# Antibody substitutions against a Gemmatimonas TfoX N-terminal domain-containing protein

The starting design is an antibody Fv whose heavy-chain loops sit against loops of the target, a TfoX N-terminal domain-containing protein from Gemmatimonas. Its light chain reaches across to the neighbouring helices. All structures and binding effects here come from calculation, not experiment.

Target: MGSSQDYVDFVTERIALGARLTTRKMFGEYALYLDGKVLVLICDNSVFLKPLPANAALATGLPQGSPYPGAKAHWVLDELLEDRDRLQEILQVTADALPAPKPKTQKAAKTSKAANTKTAKTAKTSKTAKVAPKRRKP

Starting design: VH: EVQLVESGGGLVQPGGSLRLSCAASGFTVSSYAMHWVRQAPGKGLEWVASIKIGYGNTYYADSVKGRFTISADTSKNTAYLQMNSLRAEDTAVYYCARAVSPDYSRRGIGYWGQGTLVTVSS VL: DIQMTQSPSSLSASVGDRVTITCRASQSVSDYLAWYQQKPGKAPKLLIYSASTLQSGVPSRFSGSRSGTDFTLTISSLQPEDFATYYCQQSFRRPWTFGQGTKVEIK

This is the structural model for those sequences.
């Protein structure tokens, strides 16, 4: 159980969307945000995408799996890490279908100013107070 | 004692099917990631498929996607590899294997069966 | 896919020799690197995982190390039972990939 920071860095490099991507560590795993919207869980060094009607067609042929015990099935994006165009497309489509994030801090400036969220990530303070991946209803 | 015993290998014609079984003892298969790794005669090792039985997650090498299905029956403590549309290049010894630990399934393949030979030939 | 390149492909050595086998990953695999020993007609046996952690029951003459994407398996004093083929394997991301193997033979 658990994902390494090195794996998260690898995934964000493969996606290559720069400062639009941010991450938050949660209980030894990570949540990945695109433009402030949580859409991916990185668990056990695998990439799990929230299943939405909007991404189902683009996810054709991808396996499904649970990011943690009791979770709904998610699309597993691991094989797309070698297909950047498809990876960026499915992430963008998914983010477009998610509701706009609530303002928390100057997230865009703070994220890019921090240069690497890993040093500015006192994540337990921001994580426990605000965001859990499951604020979406099961 | 952890043991893994493969069975179901044999001679099959191209296009045919086989089902491999991996009977496990000394642990509960649902607690670990289980793997199939194959080795063609005189060649190296190739990862084929994995299952995280408690999660239901399955993963496949590109060379077998759409043809092979990994599964498990927890009541029999047994993992399976259903192999369809077999090709000559699928000829290999097939090993069933278990992860070192439940929490670090991606860090090593700690326990291996003896292997079962699959020969795909006319 | 992450390619794992082992060298040498084979070597000859005498009992008591220090043996070094290298494995290079085509990109970072962090420390998600394992070493296996395989004797003819037998299943592979895990020696080392997480680049440098000895599996239980493996003799201390085996050691592993990492420098960036370069990994080394060392046998400090080769024993008769160590004549085998050795494989590295990355488990950083799927597909999991093995090196091509290094055969260690009696000189």
């Amino acid at each position: 159980m658990g994902s390494s920071q090195d794996y998260v860095d690898f995934v964000t490099e493969r996606i290559a969307l720069g400062a639009r991507l941010t991450t938050r560590k949660m209980f030894g795993e990570y949540a990945l945000y695109l433009d402030g919207k949580v859409l991916v869980l990185i668990c056990d060094n695998s990439v799990f995408l929230k299943p939405l009607p909007a991404n189902a067609a683009l996810a054709t042929g991808l396996p499904q799996g649970s990011p943690y015990p009791g979770a709904k099935a998610h699309w597993v994006l691991d094989e797309l890490l070698e297909d950047r165009d498809r990876l960026q497309e499915i992430l963008q489509v998914t983010a477009d279908a998610l509701p706009a994030p609530k303002p928390k801090t100057q997230k865009a400036a703070k994220t890019s100013k921090a240069a690497n969220t890993k040093t500015a990530k006192t994540a337990k303070t921001s994580k426990t107070a605000k965001v859990a991946p499951k604020r979406r209803k099961p | 004692e952890v043991q893994l015993v493969e069975s179901g290998g044999g001679l099959v014609q191209p296009g045919g099917s086989l089902r491999l079984s991996c009977a496990a003892s000394g642990f509960t298969v649902s607690s670990y990631a289980m793997h199939w790794v194959r080795q063609a005669p005189g060649k190296g090792l190739e990862w084929v498929a994995s299952i995280k039985i408690g999660y239901g997650n399955t993963y496949y090498a590109d060379s077998v996607k759409g043809r092979f299905t990994i599964s498990a029956d927890t009541s029999k403590n047994t993992a399976y590899l259903q192999m369809n549309s077999l090709r000559a290049e699928d000829t290999a010894v097939y090993y069933c294997a278990r992860a070192v630990s439940p929490d670090y399934s991606r860090r090593g393949i700690g326990y291996w069966g003896q292997g079962t030979l699959v020969t795909v030939s006319s | 896919d992450i390619q794992m390149t082992q060298s040498p492909s084979s070597l000859s050595a005498s009992v008591g020799d220090r043996v070094t086998i290298t494995c290079r990953a085509s990109q970072s695999v962090s420390d998600y690197l394992a070493w296996y020993q395989q004797k003819p007609g037998k299943a592979p046996k895990l020696l080392i995982y997480s680049a440098s952690t000895l599996q239980s029951g493996v003799p201390s003459r085996f050691s592993g190390s990492r420098s960036g994407t370069d990994f080394t398996l060392t046998i400090s004093s080769l024993q008769p039972e160590d004549f085998a083929t050795y494989y590295c394997q990355q488990s950083f991301r799927r597909p999991w990939t093995f090196g091509q193997g290094t055969k260690v033979e009696i000189k």

H: and L: mark the antibody's heavy and light chains, and unprefixed residues belong to the target. Numbering is sequential along each chain.

At the start, H:Lys52 and H:Ser105 engage Asp44, while H:Tyr55 lies along Pro67, Tyr68 and Pro69. L:Phe92 rests against Asp6, Tyr7 and Phe10, and L:Arg93 pairs with Glu82. Each trial is compared with the reference, the best design up to that point.

## Trial 1: H:Gly56Pro + H:Pro102Glu

Neither H:Gly56 in CDR-H2 nor H:Pro102 in CDR-H3 has a steady target contact. After these substitutions, how well does the antibody bind?

Prediction: probably better than before, so both carry forward. The pose shifts, H:Pro56 grazes Ser66, and H:Glu102 makes no lasting contact. Proline restricts the backbone, so adding one and removing another may reshape the loops.

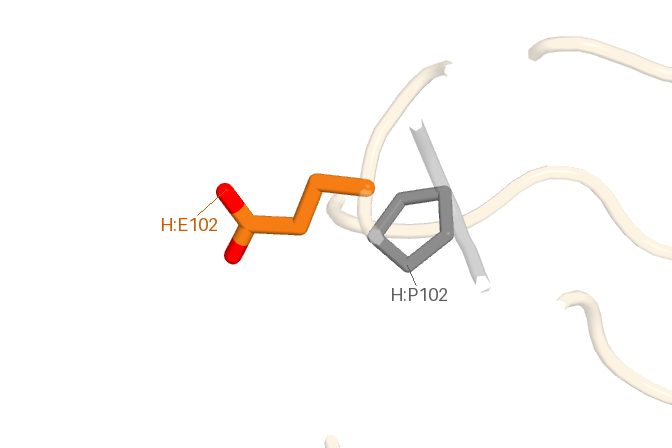
H:Pro102Glu, with no target residue close enough to draw; close-ups show old side chains gray, new ones orange and the target blue. These views use one predicted model apiece and draw its polar contacts as dashes; the discussion ignores those that don't recur across predictions.

## Trial 2: H:Ile53Val + L:Tyr32Asp

H:Ile53 in CDR-H2 has no stable contact, while L:Tyr32 in CDR-L1 leans on Ser4 and Asn45. Would you expect this pair to loosen the hold?

Prediction: no, it tightens it, and the variant becomes the reference. H:Val53 stays off the target, L:Asp32 only brushes Ser4 and Asn45, and H:Arg106 gains a hydrogen bond to the Gly2 backbone. Removing the ring may let that arginine settle, though neither substitution is tested alone.

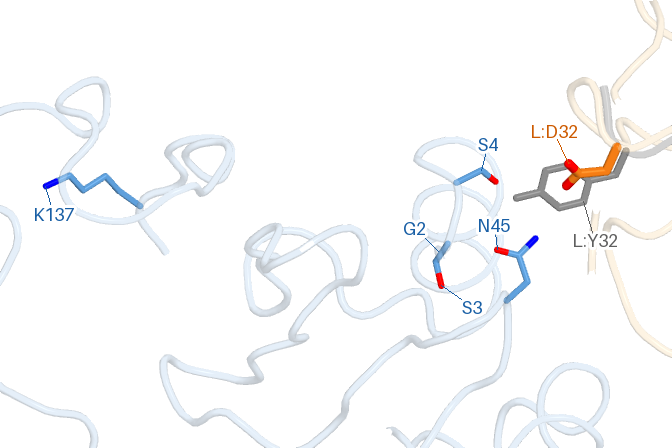
L:Tyr32Asp with Gly2, Ser3, Ser4, Asn45 and Lys137.

## Trial 3: H:Tyr104Ser + L:Ser30Met

H:Tyr104 in CDR-H3 rests on Met1, and L:Ser30 in CDR-L1 hydrogen-bonds to Asp6. Does this variant at least match the reference?

Prediction: no, it falls far short, with no reliable placement on the target. Methionine cannot replace the hydroxyl's bond to Asp6, and serine offers Met1 less surface. Either could matter.

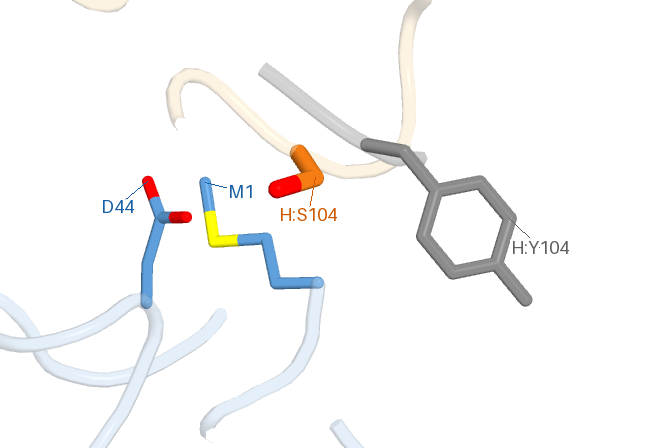
H:Tyr104Ser with Met1 and Asp44.

## Trial 4: L:Phe92Leu + L:Arg93Glu

In CDR-L3, L:Phe92 covers Asp6, Tyr7 and Phe10, and its backbone bonds to Asn45. L:Arg93 lies against Phe10 and forms a salt bridge with Glu82. What happens to binding?

Prediction: it gets much weaker, and the binding position is uncertain. Glutamate would probably repel Glu82, while leucine lacks the ring's broad face.

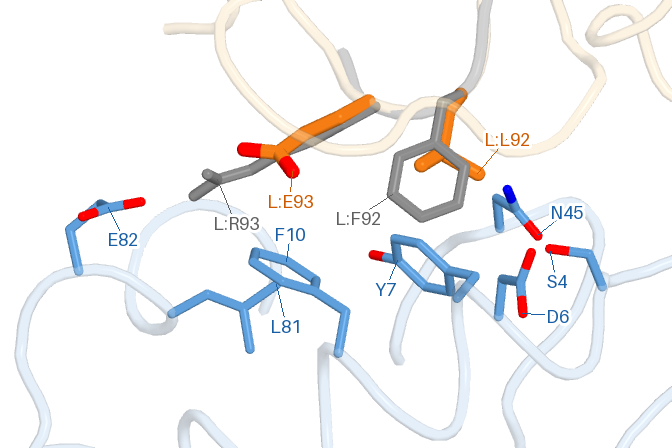
L:Phe92Leu + L:Arg93Glu overlaid on the reference pose, with Asp6, Tyr7, Phe10 and Glu82.

## Trial 5: L:Asp32Tyr + L:Phe92Tyr

L:Asp32 skims Ser4 and Asn45, and L:Phe92 sits on the helix carrying Tyr7. With tyrosine at both, how well does the antibody bind?

Prediction: probably far less well, and no dependable pose emerges. An earlier reference accommodates L:Tyr32, which casts suspicion on L:Tyr92. Its hydroxyl may lack room or a partner, although the reversion could also contribute.

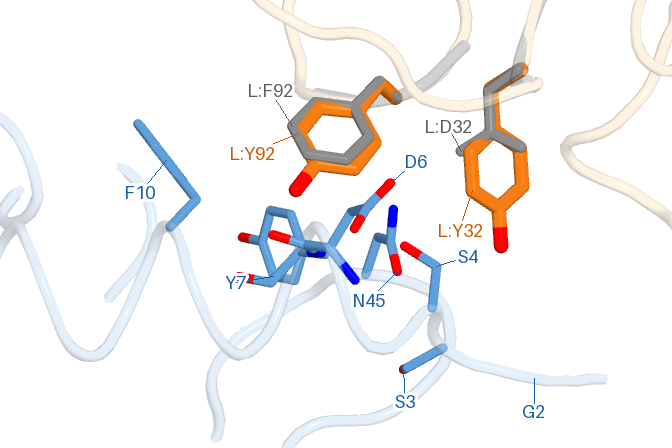
L:Phe92Tyr + L:Asp32Tyr overlaid on the reference pose, with Ser4, Asp6, Tyr7, Phe10 and Asn45.

## Trial 6: H:Asp103Ala + L:Phe92Asn

H:Asp103 in CDR-H3 has no persistent contact here, whereas L:Phe92 meets Asp6, Tyr7 and Phe10. Would you expect the hold to loosen?

Prediction: yes, greatly, leaving the pose unresolved. Small, polar asparagine is probably a poor substitute beside two aromatic rings. An effect of alanine on loop shape remains possible.

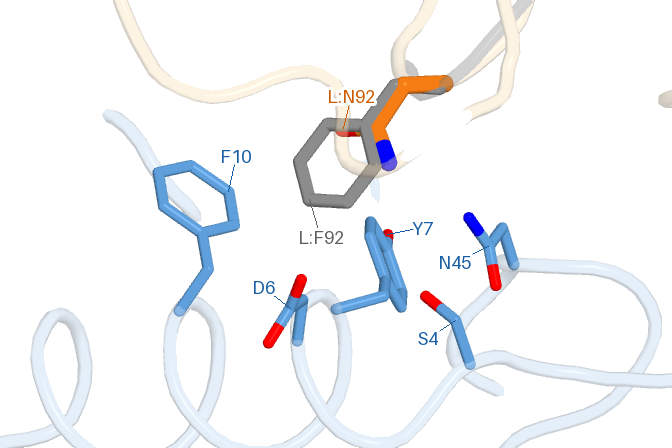
L:Phe92Asn overlaid on the reference pose, with Asp6, Tyr7 and Phe10.

## Trial 7: H:Tyr55Ser + H:Arg106Tyr

H:Tyr55 in CDR-H2 spans Pro67 to Pro69. H:Arg106 in CDR-H3 bonds to the Gly2 backbone and touches Ser3 and Asn45. Is this variant at least as good as the reference?

Prediction: no, it falls well short. In a shifted pose, H:Ser55 just reaches Ser66 and Pro69, H:Tyr106 keeps only Asn45, and H:Lys52 loses its salt bridge with Asp44. Giving up both the ring against the prolines and arginine's backbone bond plausibly unseats the heavy chain.

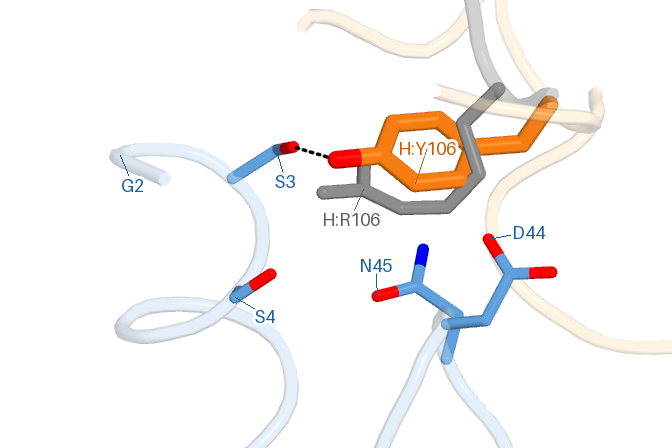
H:Arg106Tyr with Gly2, Ser3, Ser4, Asp44 and Asn45.

## Trial 8: L:Ser30Tyr + L:Phe92Met + L:Arg93Tyr

The old residues bond to Asp6, cover Tyr7 and Phe10, and pair with Glu82, respectively. What happens to binding with all three replaced?

Prediction: it weakens sharply, with no convincing pose. Added bulk apparently cannot make up for the small hydroxyl, flat ring and positive charge, whose individual shares are unknown.

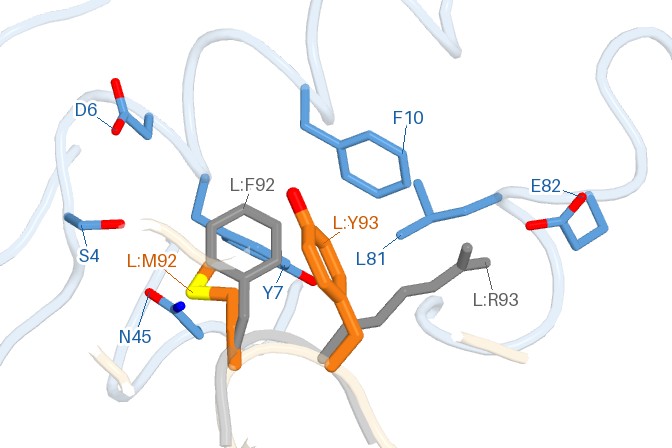
L:Phe92Met + L:Arg93Tyr overlaid on the reference pose, with Asp6, Tyr7, Phe10 and Glu82.

## Trial 9: H:Ile109Leu + L:Ser52Asp

Neither H:Ile109 in CDR-H3 nor L:Ser52 in CDR-L2 steadily touches the target. After these substitutions, how well does the antibody bind?

Prediction: probably better, making this the new reference. Both positions remain out of contact, but the pose moves and H:Arg107 gains a salt bridge with Asp44. H:Ser105 loses its bond to Asp44, H:Tyr55 leaves Pro67, and H:Asn57 stops pressing on Ser66. These mixed changes do not clearly explain the gain.

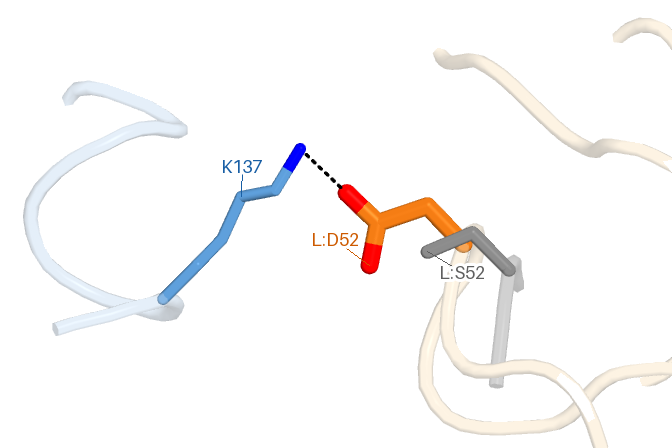
L:Ser52Asp with Lys137.

## Trial 10: H:Glu102Tyr + L:Ser30Arg

H:Glu102 has no steady partner, and L:Ser30 bonds to Asp6. Would you expect this pair to loosen the hold?

Prediction: yes, severely, and the antibody cannot be placed reliably. Arginine complements aspartate's charge but may be too long for a spot that suits serine. H:Tyr102 could also disturb its loop.

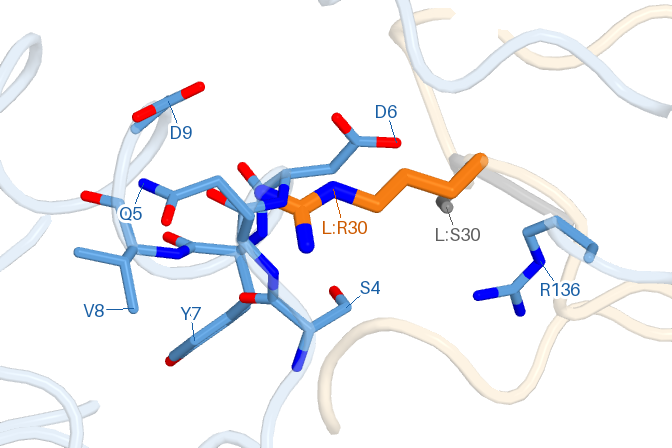
L:Ser30Arg overlaid on the reference pose, with Ser4, Asp6, Tyr7, Asp9 and Arg136.

## Trial 11: H:Asn57Lys + L:Ser30Glu + L:Asp52Ser

H:Asn57 in CDR-H2 touches Gly65 and bonds to the Ser66 backbone. L:Ser30 bonds to Asp6, while L:Asp52 has no regular contact. Does this variant hold its own against the reference?

Prediction: no, it falls far behind, without a trustworthy pose. Glutamate puts like charge beside Asp6, and lysine may miss the backbone bond. The reversion also undoes part of trial 9.

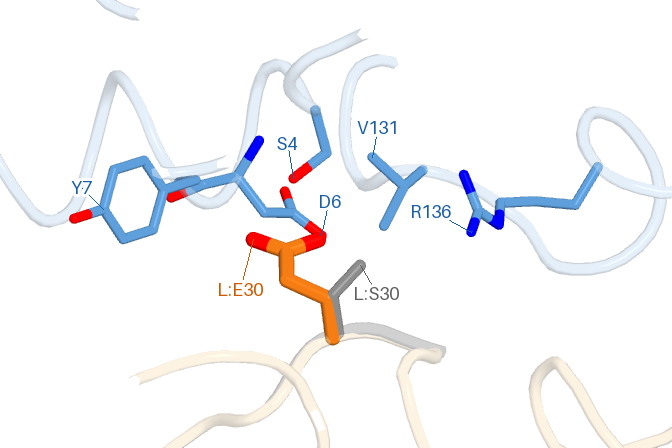
L:Ser30Glu overlaid on the reference pose, with Ser4, Asp6, Tyr7 and Arg136.

## Trial 12: L:Gln27Met + L:Ser30His

In CDR-L1, L:Gln27 grazes Phe10 and L:Ser30 bonds to Asp6. What happens to binding with this pair?

Prediction: it gets much weaker. L:Met27 now lies against Phe10, and L:His30 touches Asp6 without the hydrogen bond. The pose shifts, with H:Tyr55 trading Ser66 for Pro67. The extra nonpolar contact seems not to repay the lost bond.

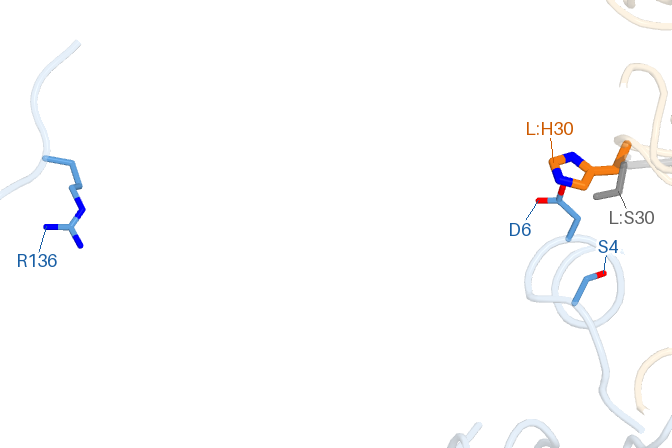
L:Ser30His with Ser4, Asp6 and Arg136.

## Trial 13: H:Tyr55Gly + H:Asp103Tyr + L:Phe92Met

H:Tyr55 now meets Met1, Ser66, Tyr68 and Pro69, and H:Asp103 bonds to the Met1 backbone. L:Phe92 covers Asp6, Tyr7 and Phe10. How well does this variant bind?

Prediction: probably far less well. H:Gly55 only skims Ser66, H:Tyr103 reaches Pro69, and L:Met92 keeps just Tyr7 and the backbone bond to Asn45. The shifted pose adds contacts at Gly2, Gly65 and Ser66, but breaks the H:Arg107–Asp44 bridge and L:Ser30–Asp6 bond. Losing rings on both sides of the interface likely outweighs the additions.

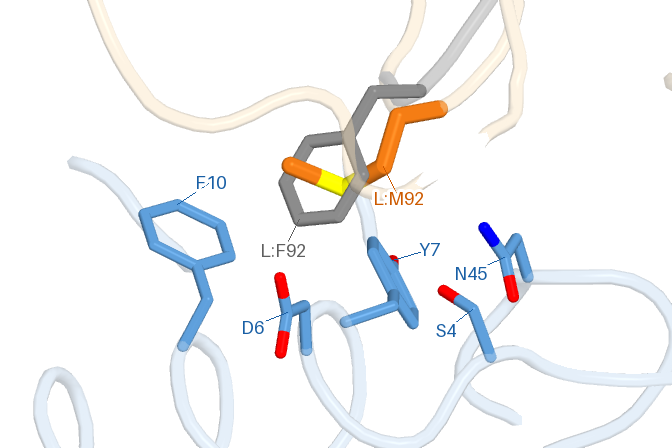
L:Phe92Met with Asp6, Tyr7, Phe10 and Asn45.

## Trial 14: L:Ser30Tyr + L:Arg93Asn

L:Ser30 bonds to Asp6, and L:Arg93 contacts Phe10 and Glu82. Would you expect these substitutions to loosen the hold?

Prediction: yes, by a wide margin, with the pose left in doubt. Tyrosine may crowd Asp6, and short, neutral asparagine cannot form the salt bridge. Keeping L:Phe92 is apparently not enough.

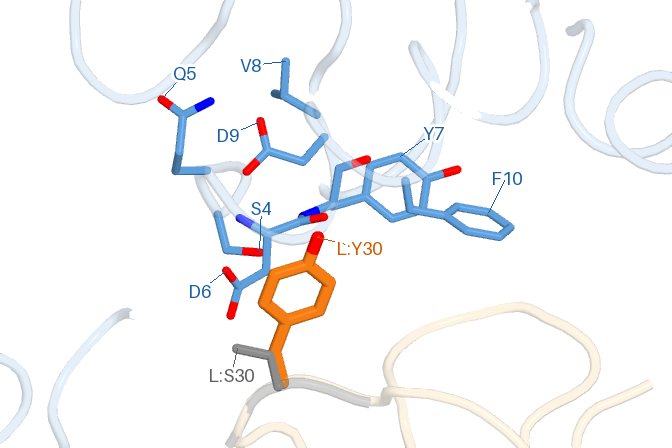
L:Ser30Tyr overlaid on the reference pose, with Ser4, Asp6, Tyr7, Asp9 and Phe10.

## Trial 15: H:Ala99Ser + H:Tyr104Thr + L:Thr53Ser

H:Tyr104 rests on Met1, while H:Ala99 in CDR-H3 and L:Thr53 in CDR-L2 have no steady contacts. Does this variant at least equal the reference?

Prediction: yes, it surpasses it and takes its place. Neither new serine engages the target, but H:Thr104 hydrogen-bonds to Asp44. As the pose shifts, H:Ser105 bonds to Asp44 through side chain and backbone, and H:Asn57 reaches Phe48. H:Arg107 loses its bridge, and L:Phe92 leaves Phe10.

Hydroxyls around the carboxylate may explain the gain, though no substitution is isolated. The result also hints that L:Ser30Met is the larger problem in trial 3.

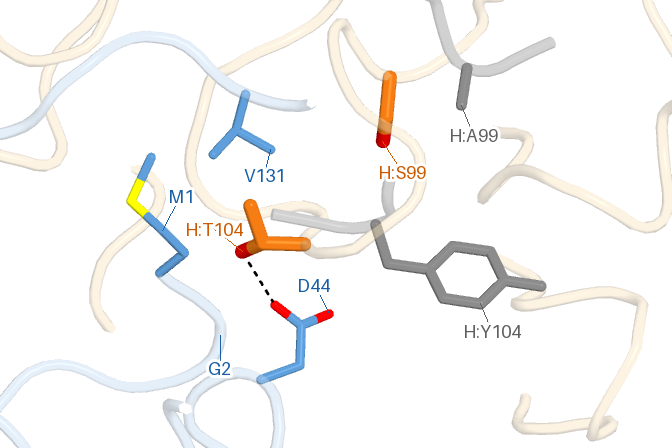
H:Tyr104Thr + H:Ala99Ser with Met1, Gly2, Asp44 and Val131.

## Trial 16: H:Lys52Leu + H:Arg107Leu

H:Lys52 in CDR-H2 forms a salt bridge with Asp44, and H:Arg107 in CDR-H3 brushes Met1. What happens to binding with leucine at both?

Prediction: it gets far weaker, with no credible pose. Leucine cannot balance the charge of Asp44, so losing the lysine is the likelier cause.

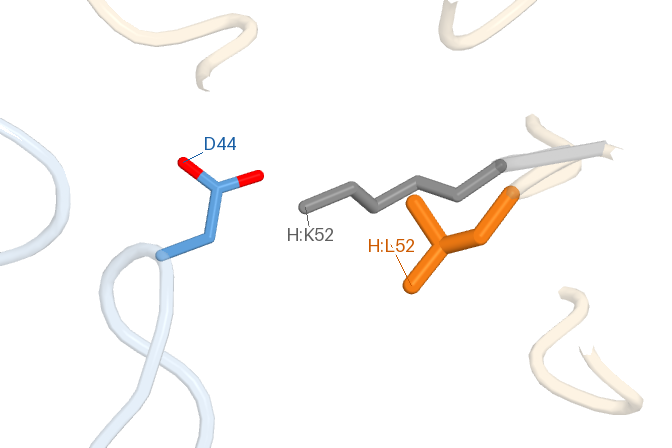
H:Lys52Leu overlaid on the reference pose, with Asp44.

## The resulting design

The best design is the trial 15 variant, predicted to bind far better than the start and with a confidently modelled interface. It carries H:Ile53Val + H:Gly56Pro + H:Ala99Ser + H:Pro102Glu + H:Tyr104Thr + H:Ile109Leu + L:Tyr32Asp + L:Ser52Asp + L:Thr53Ser.

Final design: VH: EVQLVESGGGLVQPGGSLRLSCAASGFTVSSYAMHWVRQAPGKGLEWVASIKVGYPNTYYADSVKGRFTISADTSKNTAYLQMNSLRAEDTAVYYCARSVSEDTSRRGLGYWGQGTLVTVSS VL: DIQMTQSPSSLSASVGDRVTITCRASQSVSDDLAWYQQKPGKAPKLLIYSADSLQSGVPSRFSGSRSGTDFTLTISSLQPEDFATYYCQQSFRRPWTFGQGTKVEIK

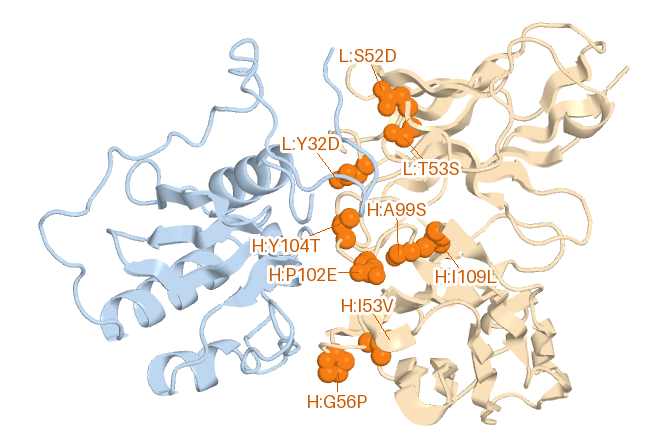
The final complex, with the target pale blue, the antibody pale orange and side chains that differ from the start as orange spheres.

## What this target wants

The predictions favor surrounding Asp44 with positive charges, from H:Lys52 and L:Arg94, and small hydroxyl side chains, at H:Thr104 and H:Ser105. Nearby, H:Arg106 bonds to the backbone of Met1 and Gly2. The Gly65 to Pro69 loop suits the ring of H:Tyr55 and the amide of H:Asn57, while H:Tyr59 bonds to Ser46.

On the helices, they favor small L:Ser30 at Asp6, aromatic L:Phe92 against Tyr7, and positive L:Arg93 at Glu82. Avoid enlarging L:Ser30, replacing L:Phe92, shrinking H:Tyr55, or removing the charges facing Asp44 and Glu82. Because substitutions always come in groups, these preferences are inferred. The predicted gains come from changing peripheral or lightly engaged positions while keeping these anchors.